# Design review: a minibinder against the Collinsella aerofaciens DUF5626 family protein

An isoleucine on a surface loop marks this site on the DUF5626 family protein of Collinsella aerofaciens, and two helices of a 64-residue minibinder meet around it. All structures and binding outcomes described here are computed, and none has been measured in an experiment.

Target sequence: MIWDSYYNNASGTWTIYYNSPFIYREFKIKIANSLITSAWGQNYTTIGCTVTNESFIWNSKQATYRLNYESMGMTSGIAVLQATMEGSTLHTYAN

Starting binder: MSAEELDEAAERLPPAERRRFHERYLRRKRPKPVAADPSSGGFEEWMREVREILEEILREEYGL

Backbone model:
Amino acid sequence: MIWDSYYNNASGTWTIYYNSPFIYREFKIKIANSLITSAWGQNYTTIGCTVTNESFIWNSKQATYRLNYESMGMTSGIAVLQATMEGSTLHTYAN
Amino acid sequence: MSAEELDEAAERLPPAERRRFHERYLRRKRPKPVAADPSSGGFEEWMREVREILEEILREEYGL
Repeated sequence: MIWDSYYNNASGTWTIYYNSPFIYREFKIKIANSLITSAWGQNYTTIGCTVTNESFIWNSKQATYRLNYESMGMTSGIAVLQATMEGSTLHTYAN
Repeated sequence: MSAEELDEAAERLPPAERRRFHERYLRRKRPKPVAADPSSGGFEEWMREVREILEEILREEYGL
């Protein structure tokens, strides 16, 4: 399932997170002058699945937290949590 | 149940019960927009919702 949210005139410190059935994910960013100036604190917690790969990559325009996961008896998948600066607007995306 | 016990129980759910868990989670909560909040994330709410739904399924299916 895919979700987008938009926050106009975003600045300061933000926690970007998403609650999904088996995986909690978050990370933090700091925004100044419409740019991501730092990103940190990425972490996840799972119930009923295992993360097989984790990556967190960011620059001044975008931070992306990506998890590959699998569970016994079920298909594997990819969970993405992303923050993107579009002008002064913070666009958040999760699946 | 403890978080560790919930995790083990969830890993053992048959596909139909996992599907039921997914459906109940989404029905009880509309998927939340990805939120930004300087003061807190959503972890405690997430754990509470997962525990409630999983314990409900376990009680129904296994008498726990």

That isoleucine is target I47, contacted by binder helices 1 and 3. Helix 2 lies against target P21 and F22, while a long binder loop crosses the target's strands. Each candidate mutates the incumbent, the best design so far, and its mutations carry forward only if it takes over that role.

## Helix 3 and the contacts around it

The first candidate is P15F/W46L. Binder P15 only grazes target G73, whereas W46 rests against target N19, I23, Y24 and T45 through I47, and hydrogen-bonds to the S20 backbone. The variant is predicted to be a far worse binder than the incumbent. No reliable bound arrangement emerges. Leucine lacks the indole's broad face and hydrogen-bond donor, a likely cause, although P15F may contribute.

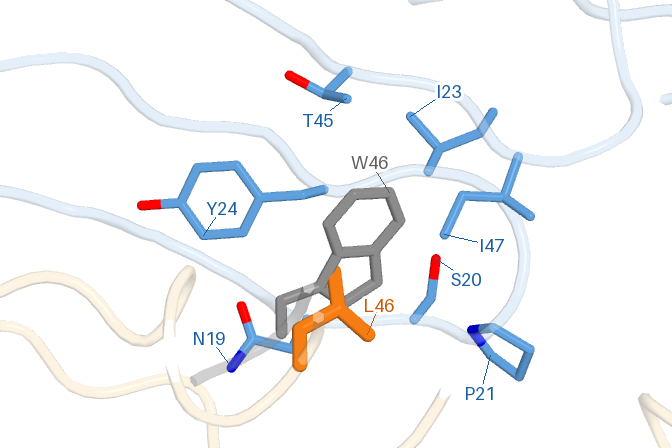
W46L, with the old side chain gray, the new one orange and target residues, including S20, Y24 and I47, blue. Throughout, dashed lines are the polar contacts of just the one model drawn; the text follows the consensus of the predictions, so the two can differ.

In L6W/V34W, the original L6 brushes target I47, and V34 sits on target Y18 and T92. Under these mutations, predicted binding is worse. Binder W6 remains marginal, while W34 contacts target Y17 and pairs with its backbone. Those gains may not repay the loss of the valine's packing.

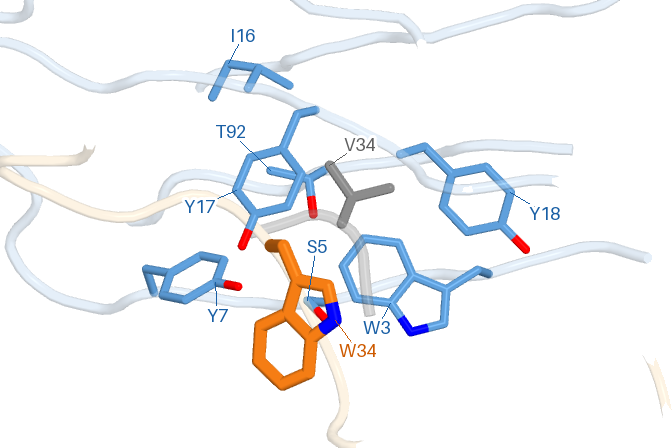
V34W beside target Y17, Y18 and T92.

Y25S/A35V replaces a tyrosine that bonds to the target N19 backbone and covers S20 and P21, plus an alanine lightly touching target Y7 and T15 through Y17. The binder is now expected to bind less readily. Its S25 contacts target F22, and packing shifts along helices 1 and 2. Since V35 stays peripheral, losing the tyrosine is the likelier cause.

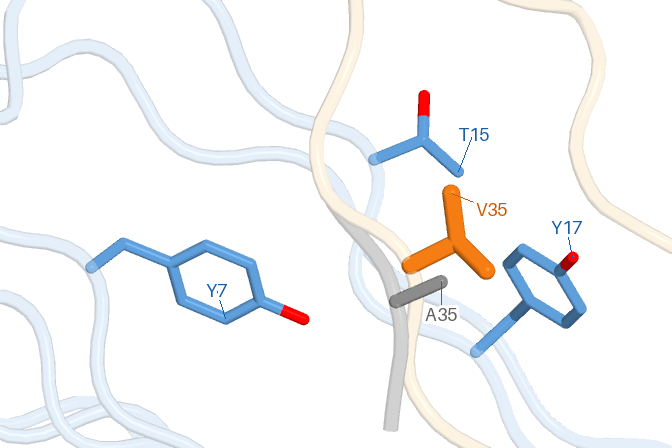
A35V near target Y7, T15 and Y17.

## The target's G48 loop and neighboring strands

E11R changes a helix 1 glutamate that lies against target G48. In this variant, predicted recognition of the target is better, and it becomes the incumbent. Binder R11 keeps the G48 contact, reaches target M72, and hydrogen-bonds to T50 and the C49 backbone. Binder R18 also gains a bond to target S71. Arginine's length and donor groups probably suit acceptors that glutamate cannot satisfy.

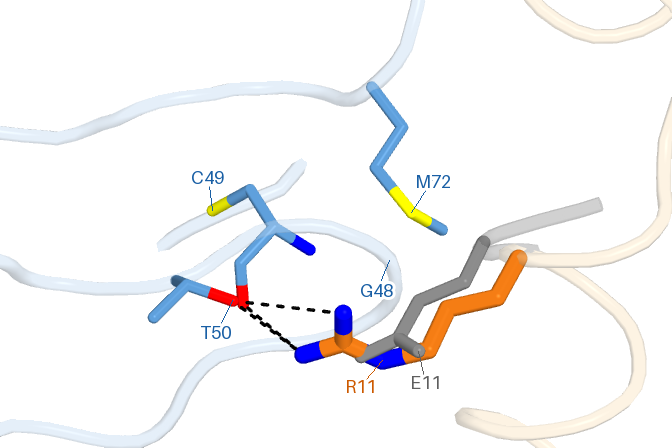
E11R with target G48, C49, T50 and M72.

F43Y/E45R alters helix 3, where F43 contacts target Y24 and T45 and bonds to Y24 through its own backbone, while E45 skims target N19. The variant is modelled as a worse binder than the incumbent. Binder Y43 keeps the packing and R45 bonds to target Y17, but binder positions 42 and 43 lose their backbone bonds to Y24. Those bonds may help seat the start of the helix.

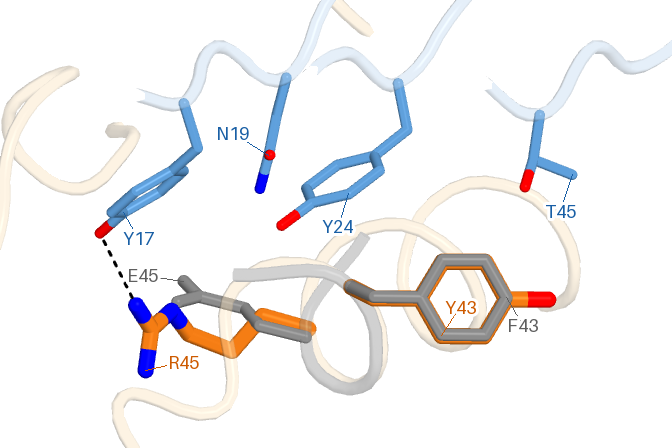
F43Y/E45R among target Y17, N19, Y24 and T45.

R11Q/K32R exchanges the arginine bonded to target C49 and T50, and a lysine resting on target W3. With this pair, computed binding is worse. Binder Q11 still touches target G48 and M72 but makes neither bond, and R32 leaves W3 for a faint contact with target Y17. This fits a role for the R11 bonds, though the lost lysine packing may also count.

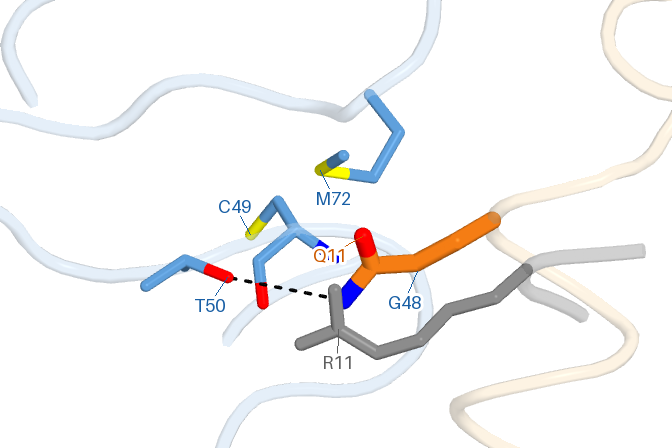
R11Q facing target G48, C49, T50 and M72.

## The binder's long loop

A35R/A36G changes adjacent alanines. In the incumbent, A35 contacts target Y7 and W14, with a backbone bond to Y7, and A36 pairs with the target T15 backbone. The binder is predicted to bind about as before, so the incumbent stays. Binder R35 retains W14, but both bonds disappear. A new bond from the binder K32 backbone to target Y17 may compensate.

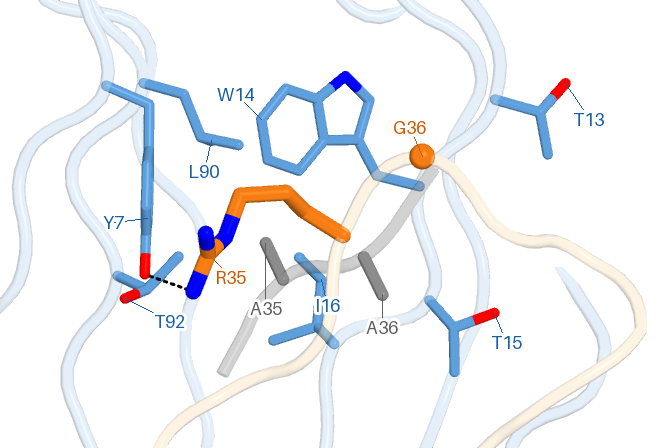
A35R/A36G beside target Y7, W14 and T15.

D37S replaces an aspartate at the fringe of target W14. Modelled recognition is essentially intact, and the mutation is not kept. Binder S37 forms a backbone-to-backbone bond with target T15, which suggests that an extra bond in this loop need not bring a net gain.

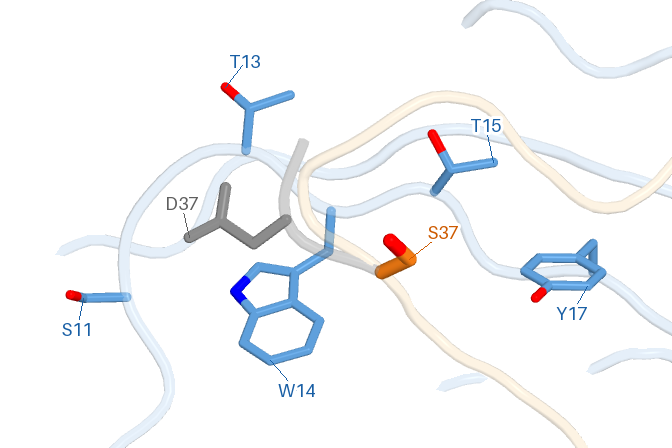
D37S near target T13, W14 and T15.

## The helices around target I47 and P21

L6F/L26I changes one leucine that grazes target I47 and another that leans on target P21. The variant is a worse predicted binder than the incumbent. Binder F6 still hardly reaches I47, while I26 keeps P21 and adds target M1. These contacts do not explain the decline.

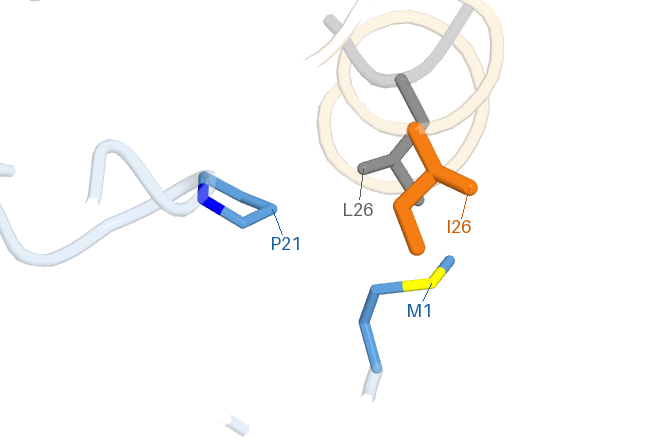
L26I with target M1 and P21.

In D7E/E45Y, the original D7 hydrogen-bonds to the target G48 backbone, and E45 has little contact with target N19. Under these mutations, predicted binding is far worse. Binder E7 keeps the bond and adds target I47, and Y45 stays marginal. However, binder R11 loses its G48 packing and T50 bond, and R18 loses target M74. The longer acid may disturb the nearby arginines, though its effect is not isolated.

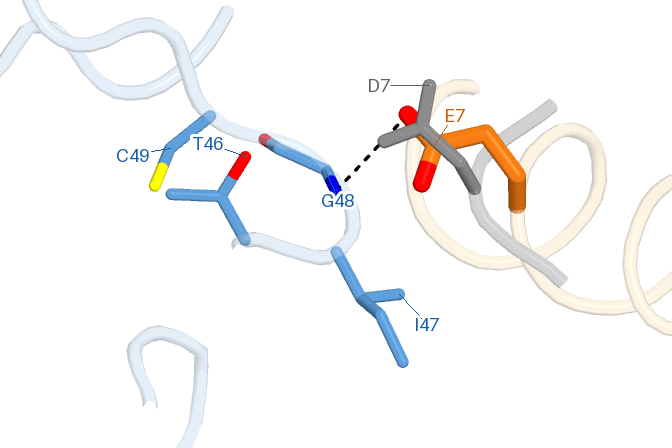
D7E alongside target I47, G48 and C49.

Y25S/P31H removes the tyrosine spanning target N19 through P21, along with a proline seated on target Y18 and N19. The binder is now expected to bind far less readily. Its S25 touches target P21 and F22 without the N19 backbone bond, and H31 keeps only N19. Binder A10, R11 and R18 also lose contacts at target I47 and G48. Both Y25S candidates thus suggest that the tyrosine helps position the helices.

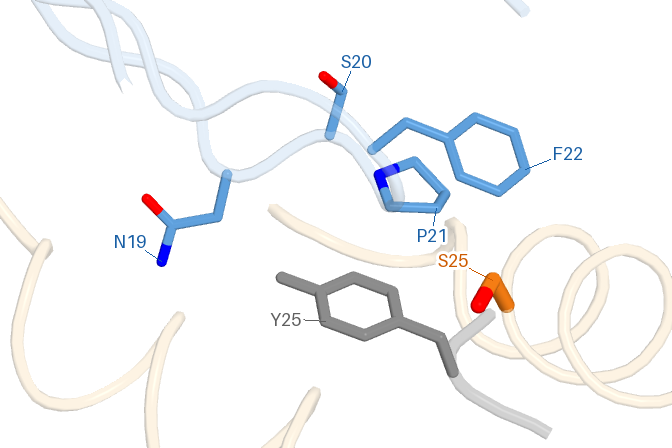
Y25S against target N19, S20, P21 and F22.

A10I enlarges an alanine that sits on target I47. In this variant, computed recognition is poorer. Binder I10 gains no new partner, while R18 loses target S71 and M74, and W46 loses target T46. A side chain branched close to the backbone may fit awkwardly here and displace its neighbors.

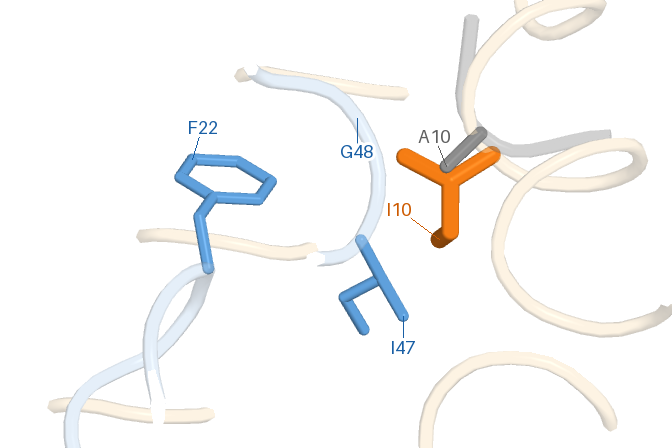
A10I near target F22, I47 and G48.

D7E/R18G changes two residues bonded to the target G48 backbone, with R18 also engaging target S71 and M74. The variant is predicted to be a worse binder than the incumbent. Binder E7 rests on target I47 without its bond, G18 scarcely reaches the target, and R11 loses its hold on G48, C49 and T50. Both D7E candidates disturb R11, hinting that the shorter aspartate fits this polar cluster better.

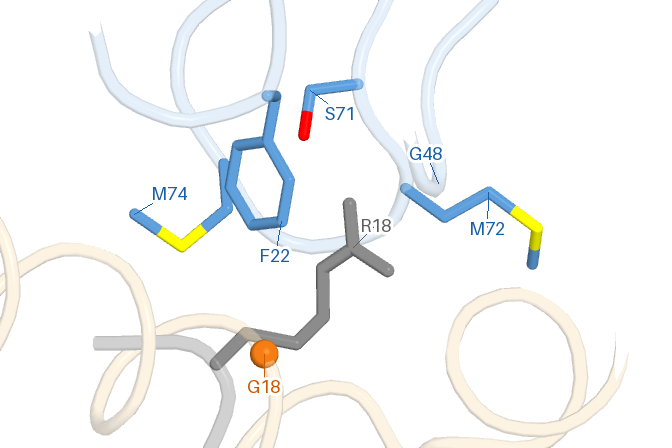
R18G with target G48, S71 and M74.

A3V replaces an alanine on the outskirts of target I47. Predicted binding is practically unaffected, and the incumbent stands. Binder V3 only brushes target T45 and I47, probably too lightly to matter.

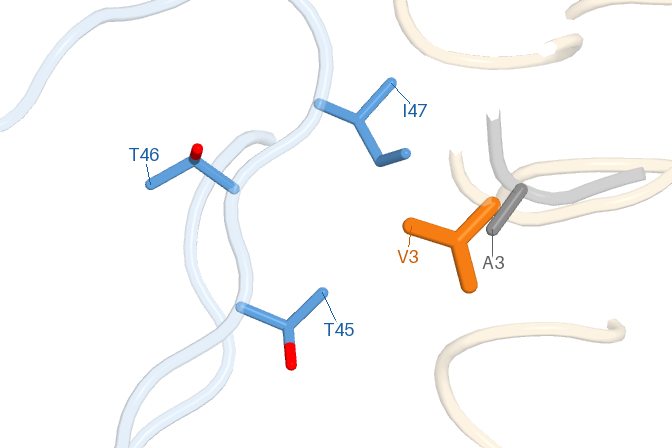
A3V near target T45, T46 and I47.

## The target's P21 turn and strand surface

F21Y/A35H changes a phenylalanine lying on target P21 and F22, and the alanine that engages target Y7 and W14. The binder is now predicted to bind more readily, and this candidate becomes the incumbent. Binder Y21 preserves the ring contacts and adds a bond to the target P21 backbone, presumably through its hydroxyl. Binder H35 bonds to target Y7 and contacts Y7, W14, I16 and T92. Either mutation, or both, could account for the gain.

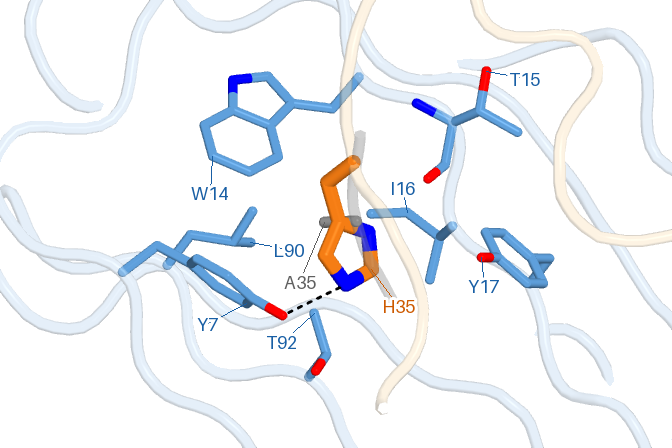
A35H among target Y7, W14, I16 and T92.

A10M/H22K replaces the alanine on target I47 and a histidine on target P21. Modelled recognition is better, and both mutations join the incumbent. Binder M10 spans target F22, I47 and G48, and K22 covers target P21 and F22, although binder R18 loses its hydrogen bonds. Flexible, unbranched methionine may fit where isoleucine does not, but K22 could share the credit.

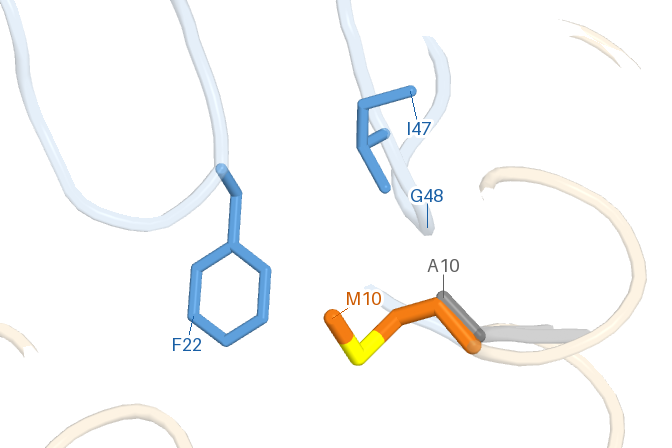
A10M with target F22, I47 and G48.

H35L/G41E alters the histidine, which now rests on target Y17, and a glycine loosely touching target T15, Y17, Y24 and E26. The variant is computed to be a worse binder than the incumbent. Binder L35 keeps Y17 and pairs with the target T15 backbone, while E41 finds no lasting partner. Binder G42 loses its bond to target Y24. Placing an acid near target E26 may be unfavorable, but the cause is unresolved.

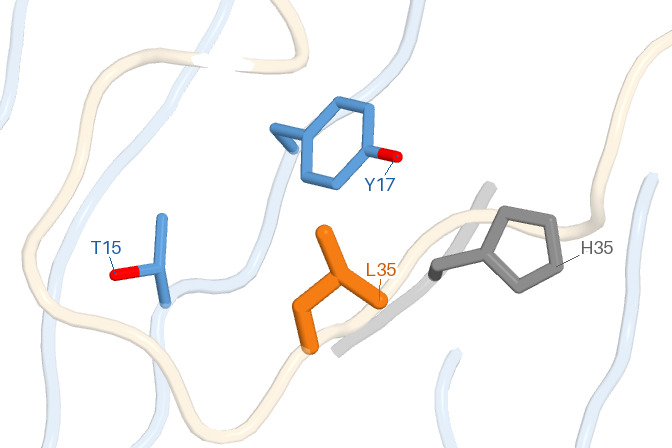
H35L near target T15 and Y17, with the old binder laid onto the new pose.

P38G/G41Y changes that same glycine and a proline skimming target T13 through T15. Under this pair, expected binding is about the same, and neither mutation is kept. Binder Y41 has no consistent contact, and G42 again loses its Y24 bond. New hydrogen bonds from binder residues 38 through 40 to target T15, E26 and K28 may offset that loss.

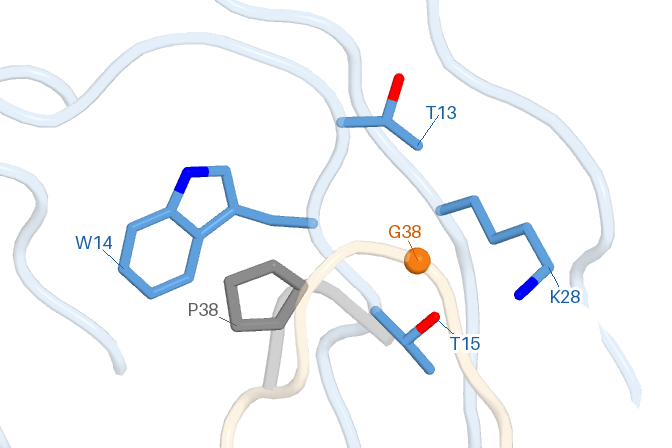
P38G beside target T13, W14, T15 and K28.

K22A/D37S replaces the lysine on target P21 and F22, and an aspartate now paired with the target T15 backbone. The binder is predicted to bind much as before, leaving the incumbent in place. Binder A22 retains both partners, S37 loses the pairing, and P15 and R19 gain contacts with target G73 and M74, respectively. A long, charged side chain appears unnecessary at binder position 22.

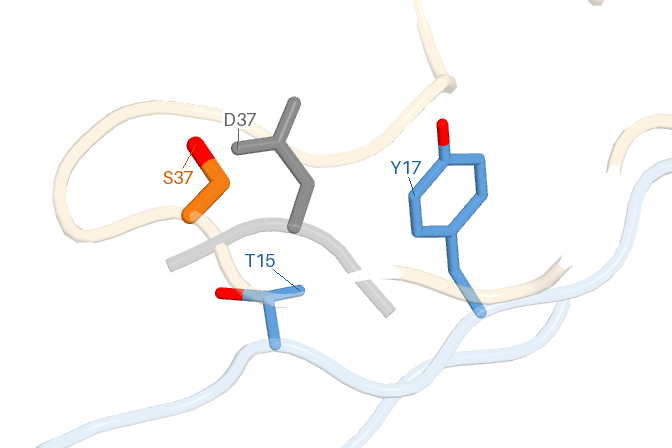
D37S with target T15 and Y17.

## The interface as a whole

The best design is E11R/F21Y/A35H/A10M/H22K. It is predicted to bind far better than the starting design, with a confidently modelled interface.

Final binder: MSAEELDEAMRRLPPAERRRYKERYLRRKRPKPVHADPSSGGFEEWMREVREILEEILREEYGL

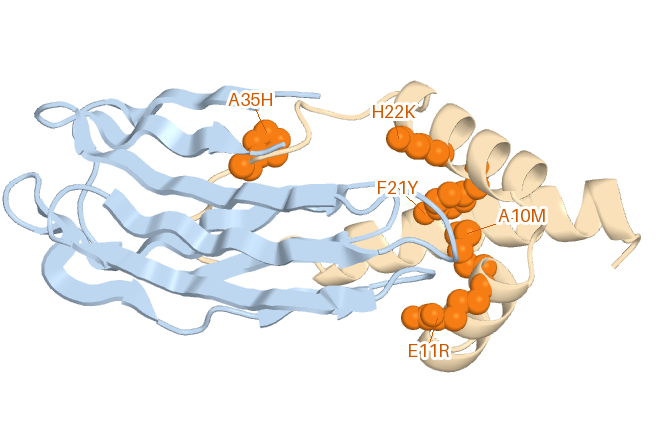
The final complex, with the target pale blue, the binder pale orange and side chains that differ from the start as orange spheres.

The predictions favor an aromatic core on the binder: W46 between target N19, Y24 and I47, F43 on target Y24 and T45, and Y21 and Y25 combining ring packing with bonds to the target backbone around P21. They also favor a long hydrogen-bond donor at binder position 11, reaching target C49 and T50. Arginine there is the only gain traced to a single mutation. Beside it, the preferred design has a short aspartate at 7, a flexible methionine at 10 and an arginine at 18.

Binder positions 3, 22 and 37 tolerate the small side chains tried, and the long loop can trade some hydrogen bonds at little predicted cost, with histidine the retained choice at 35. The predictions argue against isoleucine at binder position 10. On the less certain evidence of paired mutations, they also discourage shrinking binder W46, Y25, R11 or R18, lengthening D7, and putting aromatic bulk at position 6, where it finds almost no extra contact.